Engineer: What is the target, and where does the binder sit on it?

Analyst: It is a protein containing a cold-shock domain, a small fold known for binding single-stranded nucleic acids. The site combines exposed aromatic side chains, mostly on strands, with lysine-bearing loops and a short helical stretch.

Engineer: The target sequence is: MARTEGTVKWFNDEKGYGFITPDDGSPDLFVHFRAINGSGFKALKEGQRVEFEIEGGTKGPQATNVTPI

The starting binder is a nanobody with this sequence: QVQLQESGGGLVQAGGSLRLSCAASGSIDGIIYEGWYRQAPGKEREFVAGIDSDGDTTYADSVKGRFTISRDNAKNTVYLQMNSLKPEDTAVYYCAVFAAEDDDDDDDDGGVDAYWGQGTQVTVSS

This is the structural model for those sequences.
Amino acid sequence: MARTEGTVKWFNDEKGYGFITPDDGSPDLFVHFRAINGSGFKALKEGQRVEFEIEGGTKGPQATNVTPI
Amino acid sequence: QVQLQESGGGLVQAGGSLRLSCAASGSIDGIIYEGWYRQAPGKEREFVAGIDSDGDTTYADSVKGRFTISRDNAKNTVYLQMNSLKPEDTAVYYCAVFAAEDDDDDDDDGGVDAYWGQGTQVTVSS
Repeated sequence: MARTEGTVKWFNDEKGYGFITPDDGSPDLFVHFRAINGSGFKALKEGQRVEFEIEGGTKGPQATNVTPI
Repeated sequence: QVQLQESGGGLVQAGGSLRLSCAASGSIDGIIYEGWYRQAPGKEREFVAGIDSDGDTTYADSVKGRFTISRDNAKNTVYLQMNSLKPEDTAVYYCAVFAAEDDDDDDDDGGVDAYWGQGTQVTVSS
């Protein structure tokens, strides 16, 4: 269960999705608001630092368990 | 139940153009994003281009300015116009749809569903 760090490329808070650029040079990852840890309004902002896991199975590639840092 | 079918791949010389099509059979509830991914031998599957229901588009930096994604809602088909092709564009190209299932509001799941086509080979020769 490796955690990866990255930066939000962009996120549309009206539609609840965006993309994250991982620090390790991996391809940009789709992220949906359901994958953001926490309560209340789940959104990200361009340039926000995040920690996450990369889903690689049949649902991948996408970012999961995303936490602002 | 839902099937995505890519077409339009093939062999092309560098500098050439190809147009990929992705047709969906059946319906997918809760579509968030439709797009194209590619996978070259020995590499991870990578995002290429995507389009949402409002027509907003996103491109990987490596293809921006050369590739154009579009959708024909009447035909339920997504297209990828690929111009100025380079040998490094050689890959299997996959059509993808990201969608939230009815049961996907469980916060322990951490993600959404993805639907994939079987892929179409694009080979760019020098």

How should I read the results?

Analyst: Every structure, and every gain, loss or tie, is a computational estimate and not a measurement. Each mutant is compared with the parent, meaning the best design so far. Numbering runs sequentially along each chain, without an antibody scheme.

Engineer: What does I32T do?

Analyst: The binder's Ile32, in CDR1, rests against the target's Tyr17, Phe30 and His32. Predicted affinity stays about the same, so the parent stands. Threonine reaches the same residues, probably because it keeps isoleucine's branched shape despite being smaller and more polar.

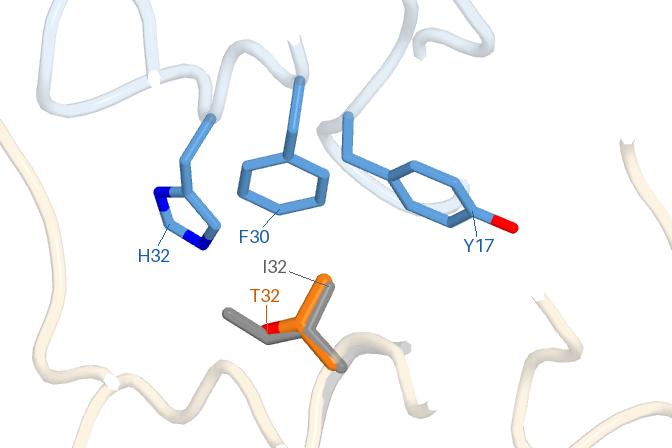
I32T is shown beside the target's Tyr17, Phe30 and His32, with the old side chain gray, the new one orange and target residues blue. In every panel, a dashed line is a polar contact in that particular model; the description keeps to bonds found in a majority of the models.

Engineer: What about V112H, in CDR3?

Analyst: Val112 lies against the target's His32 and makes a backbone hydrogen bond to its Gln62. This mutant is far less likely to bind, by the model, and is dropped. No reliable bound arrangement emerges, so there are no new contacts to read. A larger, polar ring may not fit where the compact valine does.

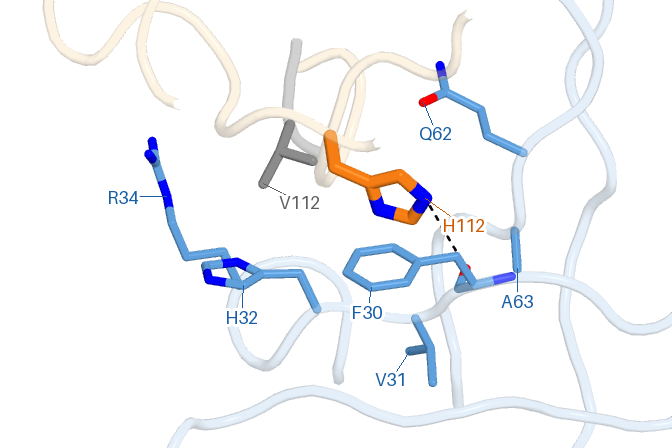
V112H is shown with nearby target residues, including Phe30, His32, Arg34 and Gln62.

Engineer: And Y59M?

Analyst: Tyr59, in CDR2, only grazes the target's Lys9. Predicted affinity hardly moves, and the parent stays. Methionine makes no lasting contact with the target. Elsewhere, the binder's Asp104 loses its salt bridge to the target's Arg34, which suggests that neither interaction matters much.

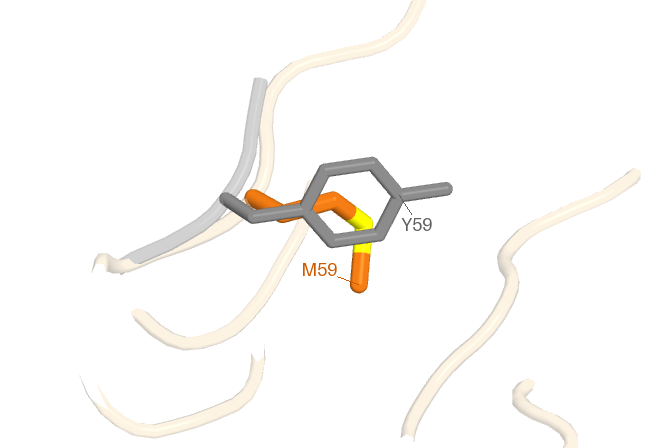
Y59M is shown with no target residue close enough to draw.

Engineer: What happens with A114I?

Analyst: Ala114, in CDR3, touches the target's Lys59. Predicted affinity rises, and this mutant becomes the parent. Isoleucine contacts Gly60 as well as Lys59, so it probably fills space along that target loop that alanine leaves empty. The binder's Trp116 also gains a hydrogen bond to the backbone of the target's Thr58, while its Ile32 loses contact with Phe30. That hydrogen bond appears in the neutral I32T mutant too, making the added packing the likelier explanation.

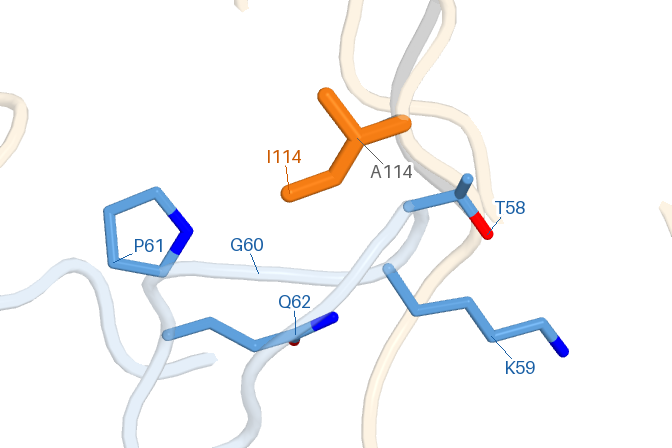
A114I is shown against the target stretch from Thr58 to Gln62.

Engineer: How does D54E fare?

Analyst: Asp54, in CDR2, leans on the target's Lys15 and forms a salt bridge with it. Predicted affinity is essentially unchanged, so the mutation is not kept. Glutamate preserves the salt bridge without the close packing. The exact length of this acidic side chain seems unimportant.

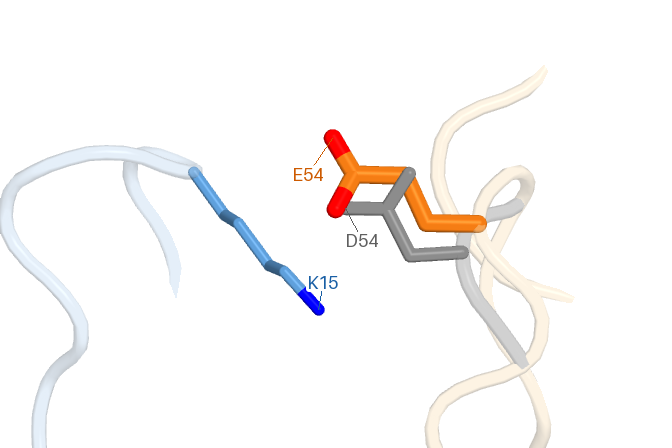
D54E is shown with the target's Lys15.

Engineer: And nearby, D52Q?

Analyst: Asp52 sits against the target's Lys15 and Tyr17, forming a salt bridge with the lysine and a hydrogen bond with the tyrosine. Predicted affinity falls sharply, and the parent is retained. The model cannot place this mutant with confidence. Glutamine can still form hydrogen bonds, but it is longer and uncharged, so it probably cannot satisfy both partners as aspartate does.

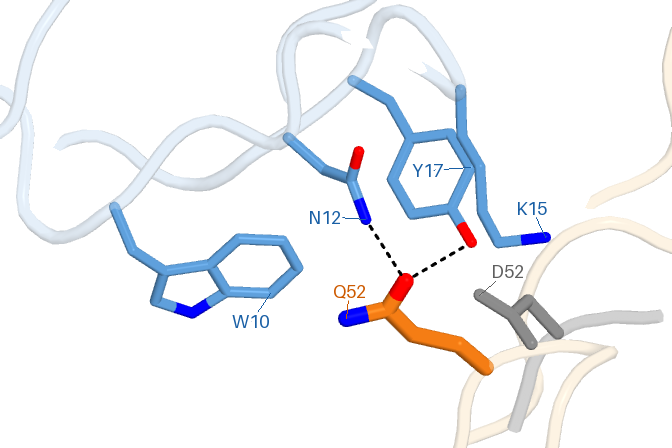
D52Q is shown among the target's Trp10, Asn12, Lys15 and Tyr17.

Engineer: What does Y33R do?

Analyst: Tyr33, in CDR1, nestles against the target's Tyr17, Phe19 and Phe30. By the model, the arginine mutant is much less likely to bind, and it is discarded. It has no dependable docked structure. A plausible reason is that burying a charge in this aromatic patch costs more than any interaction with the rings repays.

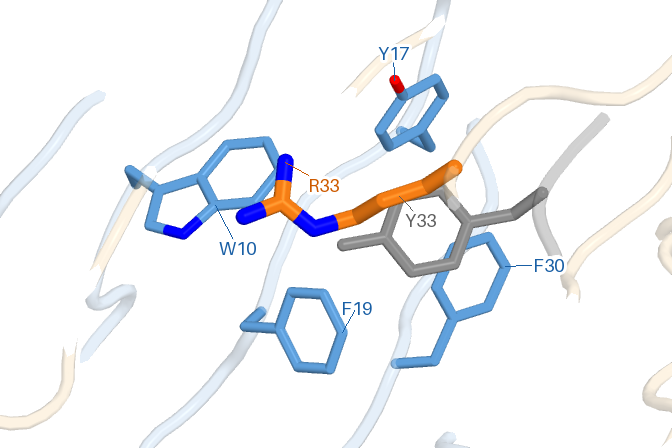
Y33R is shown with the target's Trp10, Tyr17, Phe19 and Phe30.

Engineer: What about F98A?

Analyst: Phe98, in CDR3, presses against the target's Phe30. Predicted affinity falls steeply, so phenylalanine stays. The alanine mutant yields no trustworthy complex. Cutting the ring back to a methyl group presumably leaves a hydrophobic gap, and it may also remove support for the binder's own loop.

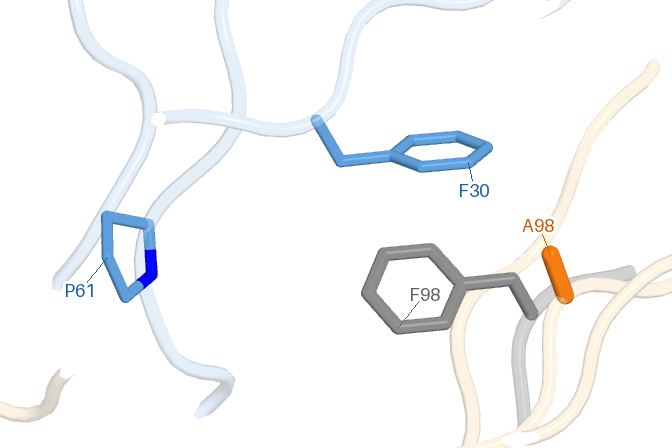
F98A is shown near the target's Phe30 and Pro61.

Engineer: How about D108T?

Analyst: Asp108 belongs to the acidic run in CDR3 and has no consistent target contact in this parent. Predicted affinity holds roughly level, and the mutation is left behind. Threonine finds no partner either. The binder's Glu101 gains a backbone hydrogen bond to the target's Arg34, while its Ile32 and Tyr37 lose contact with the target's Tyr17 and Pro61, respectively. These shifts have no clear net effect.

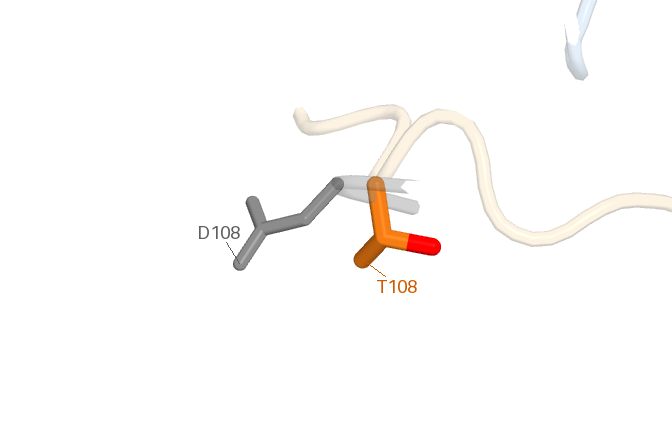
D108T is shown, with no target residue within drawing range.

Engineer: What comes of I114Y?

Analyst: The parent's Ile114 lies along the target's Lys59 and Gly60. With tyrosine, the design is far less likely to bind, by the model, so isoleucine is kept. No convincing binding geometry is found. Taken with A114I, this suggests a limited space that suits a medium aliphatic side chain but not a long, rigid ring.

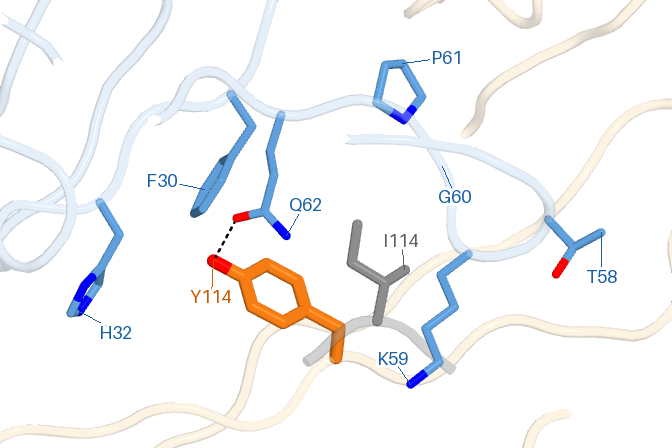
I114Y is shown with the target's Phe30, His32 and the stretch from Thr58 to Gln62.

Engineer: And D107Y?

Analyst: Asp107, also in the acidic run, makes no persistent contact with the target. There is no appreciable change in predicted affinity, and the parent carries on. Tyrosine does not engage the target either. The position probably faces solvent, where quite different side chains can be tolerated.

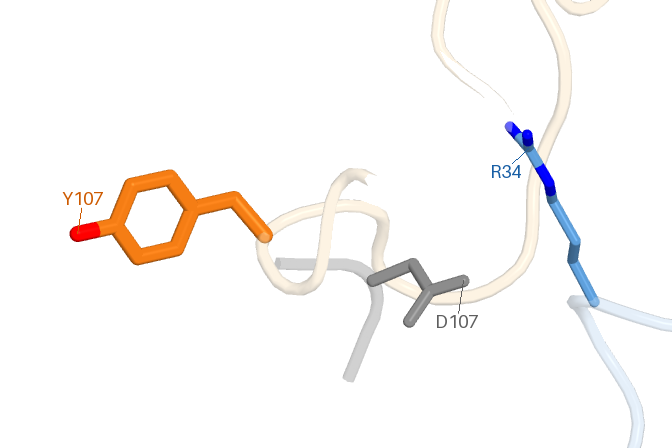
D107Y is shown with the target's Arg34.

Engineer: What does D109G do?

Analyst: In the starting design, Asp109 forms a salt bridge with the target's Lys59, but in this parent it sits close to the target's Glu55, another negative charge. Predicted affinity rises, making this mutant the new parent. Gly109 forms backbone-to-backbone hydrogen bonds with the target's Arg34 and Asn65, and the binder's Asp108 gains a salt bridge to the target's Lys42. Glycine likely relieves the repulsion and lets the loop bend closer, though this one mutation cannot separate those effects.

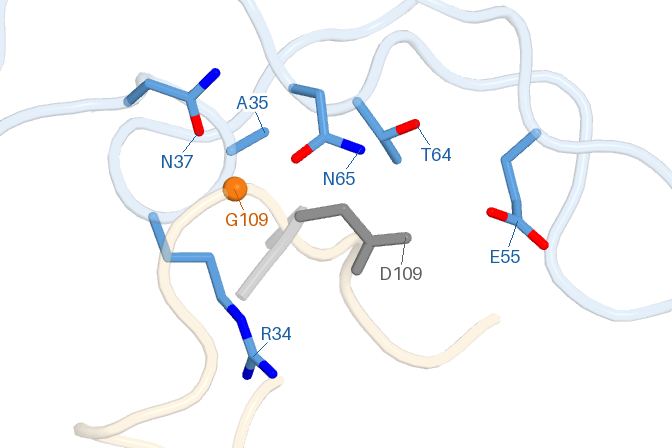
D109G is shown with surrounding target residues, including Arg34, Glu55 and Asn65.

Engineer: Back in CDR2, what about D52L?

Analyst: Asp52 still has its salt bridge to the target's Lys15 and its hydrogen bond to Tyr17, and it packs against both. Predicted affinity falls a long way, and the mutation is rejected. Leucine settles against the target's Trp10 and Tyr17 but makes neither polar interaction, and the binder's Asp54 loses its hold on Lys15 too. New contacts elsewhere, including backbone hydrogen bonds from the binder's Ile32 and Tyr59, do not compensate. Since glutamine also fares badly, the short, negatively charged side chain appears to be what counts.

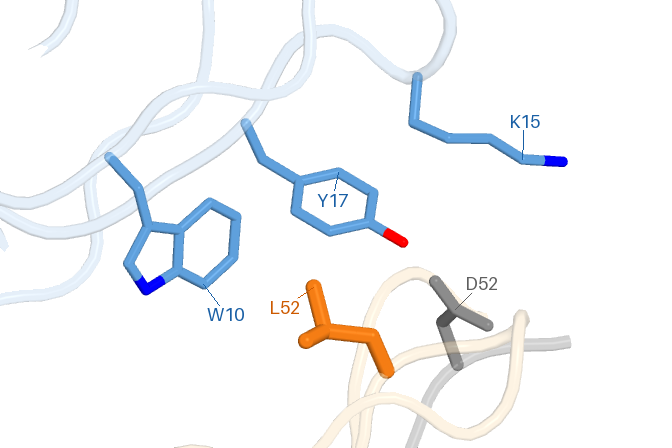
D52L is shown with the target's Trp10, Lys15 and Tyr17.

Engineer: And F98Q?

Analyst: Phe98 remains in contact with the target's Phe30. The model finds this mutant much less likely to bind, so the parent is unchanged. Glutamine still reaches Phe30, and the binder's Glu101 gains a salt bridge to the target's Lys59, although its Ile32 comes away from Tyr17. Simply touching Phe30 seems insufficient: both alanine and glutamine lack the broad nonpolar face of phenylalanine.

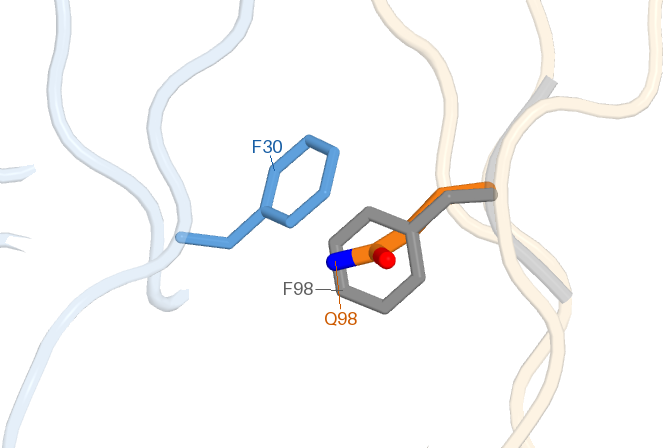
F98Q is shown beside the target's Phe30.

Engineer: What happens with D108E?

Analyst: Asp108 now pairs with the target's Lys42 in a salt bridge. Predicted affinity is much the same, and aspartate stays. Glutamate gives up the bridge and only brushes the target's Asn37 and Asn65. That implies the bridge contributes little and is probably not the main benefit of D109G.

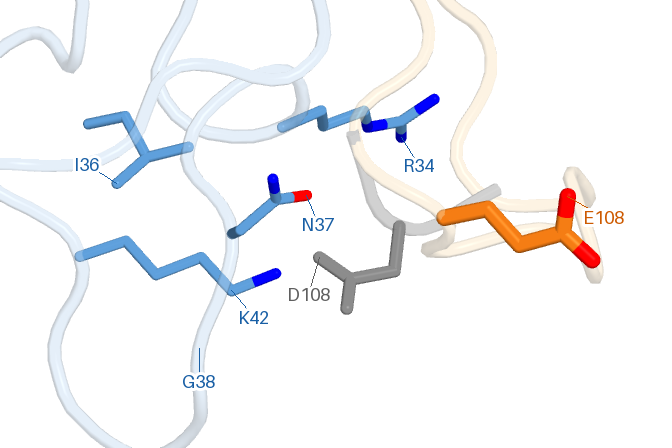
D108E is shown near target residues including Arg34, Asn37 and Lys42.

Engineer: How does Y33L fare?

Analyst: Tyr33 contacts the rings of the target's Tyr17, Phe19 and Phe30. This mutant is more likely to bind, by the model, and takes over as the parent. Leucine touches the same rings. Around it, the binder's Val112 gains contact with Phe30, and its Asp56 replaces Asp54 in packing against the target's Lys15. The contacts alone do not explain the gain, but a smaller, wholly nonpolar side chain may let the surfaces fit more snugly. That would also agree with the poor result for arginine.

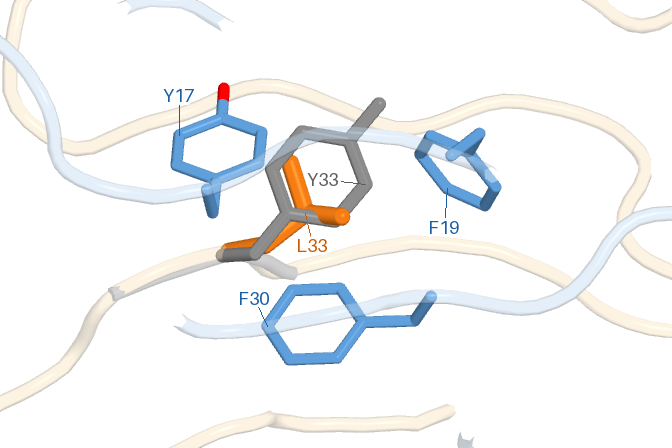
Y33L is shown with the target's Tyr17, Phe19 and Phe30.

Engineer: Which design is best overall?

Analyst: The one carrying Y33L/D109G/A114I. Its predicted affinity is far above that of the start, and its interface is modelled with confidence. Its sequence is: QVQLQESGGGLVQAGGSLRLSCAASGSIDGIILEGWYRQAPGKEREFVAGIDSDGDTTYADSVKGRFTISRDNAKNTVYLQMNSLKPEDTAVYYCAVFAAEDDDDDDDGGGVDIYWGQGTQVTVSS

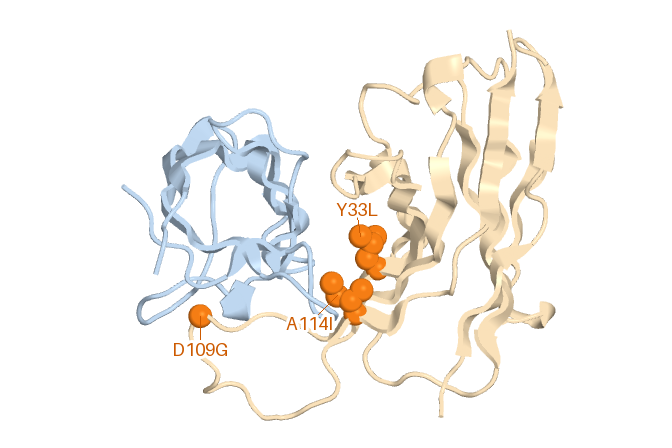
The final complex is shown with the target pale blue, the binder pale orange and the side chains that differ from the start as orange spheres.

Engineer: So what does this target want from a binder?

Analyst: The predictions favor nonpolar cover for the target's Tyr17, Phe19 and Phe30, with leucine at binder position 33 and phenylalanine at 98. They favor aspartate at binder position 52 to engage the target's Lys15 and Tyr17 together. In CDR3, they prefer a compact valine at 112, isoleucine at 114 along the target's Lys59 and Gly60, and glycine at 109, where the backbone can meet the target's Arg34 and Asn65. Binder positions 32, 54, 59, 107 and 108 tolerate the substitutions tried.

The changes to avoid, by the model, are a positive charge at 33, a small or polar residue at 98, loss of the aspartate at 52, bulky rings at 112 or 114, and an acidic side chain close to the target's Glu55.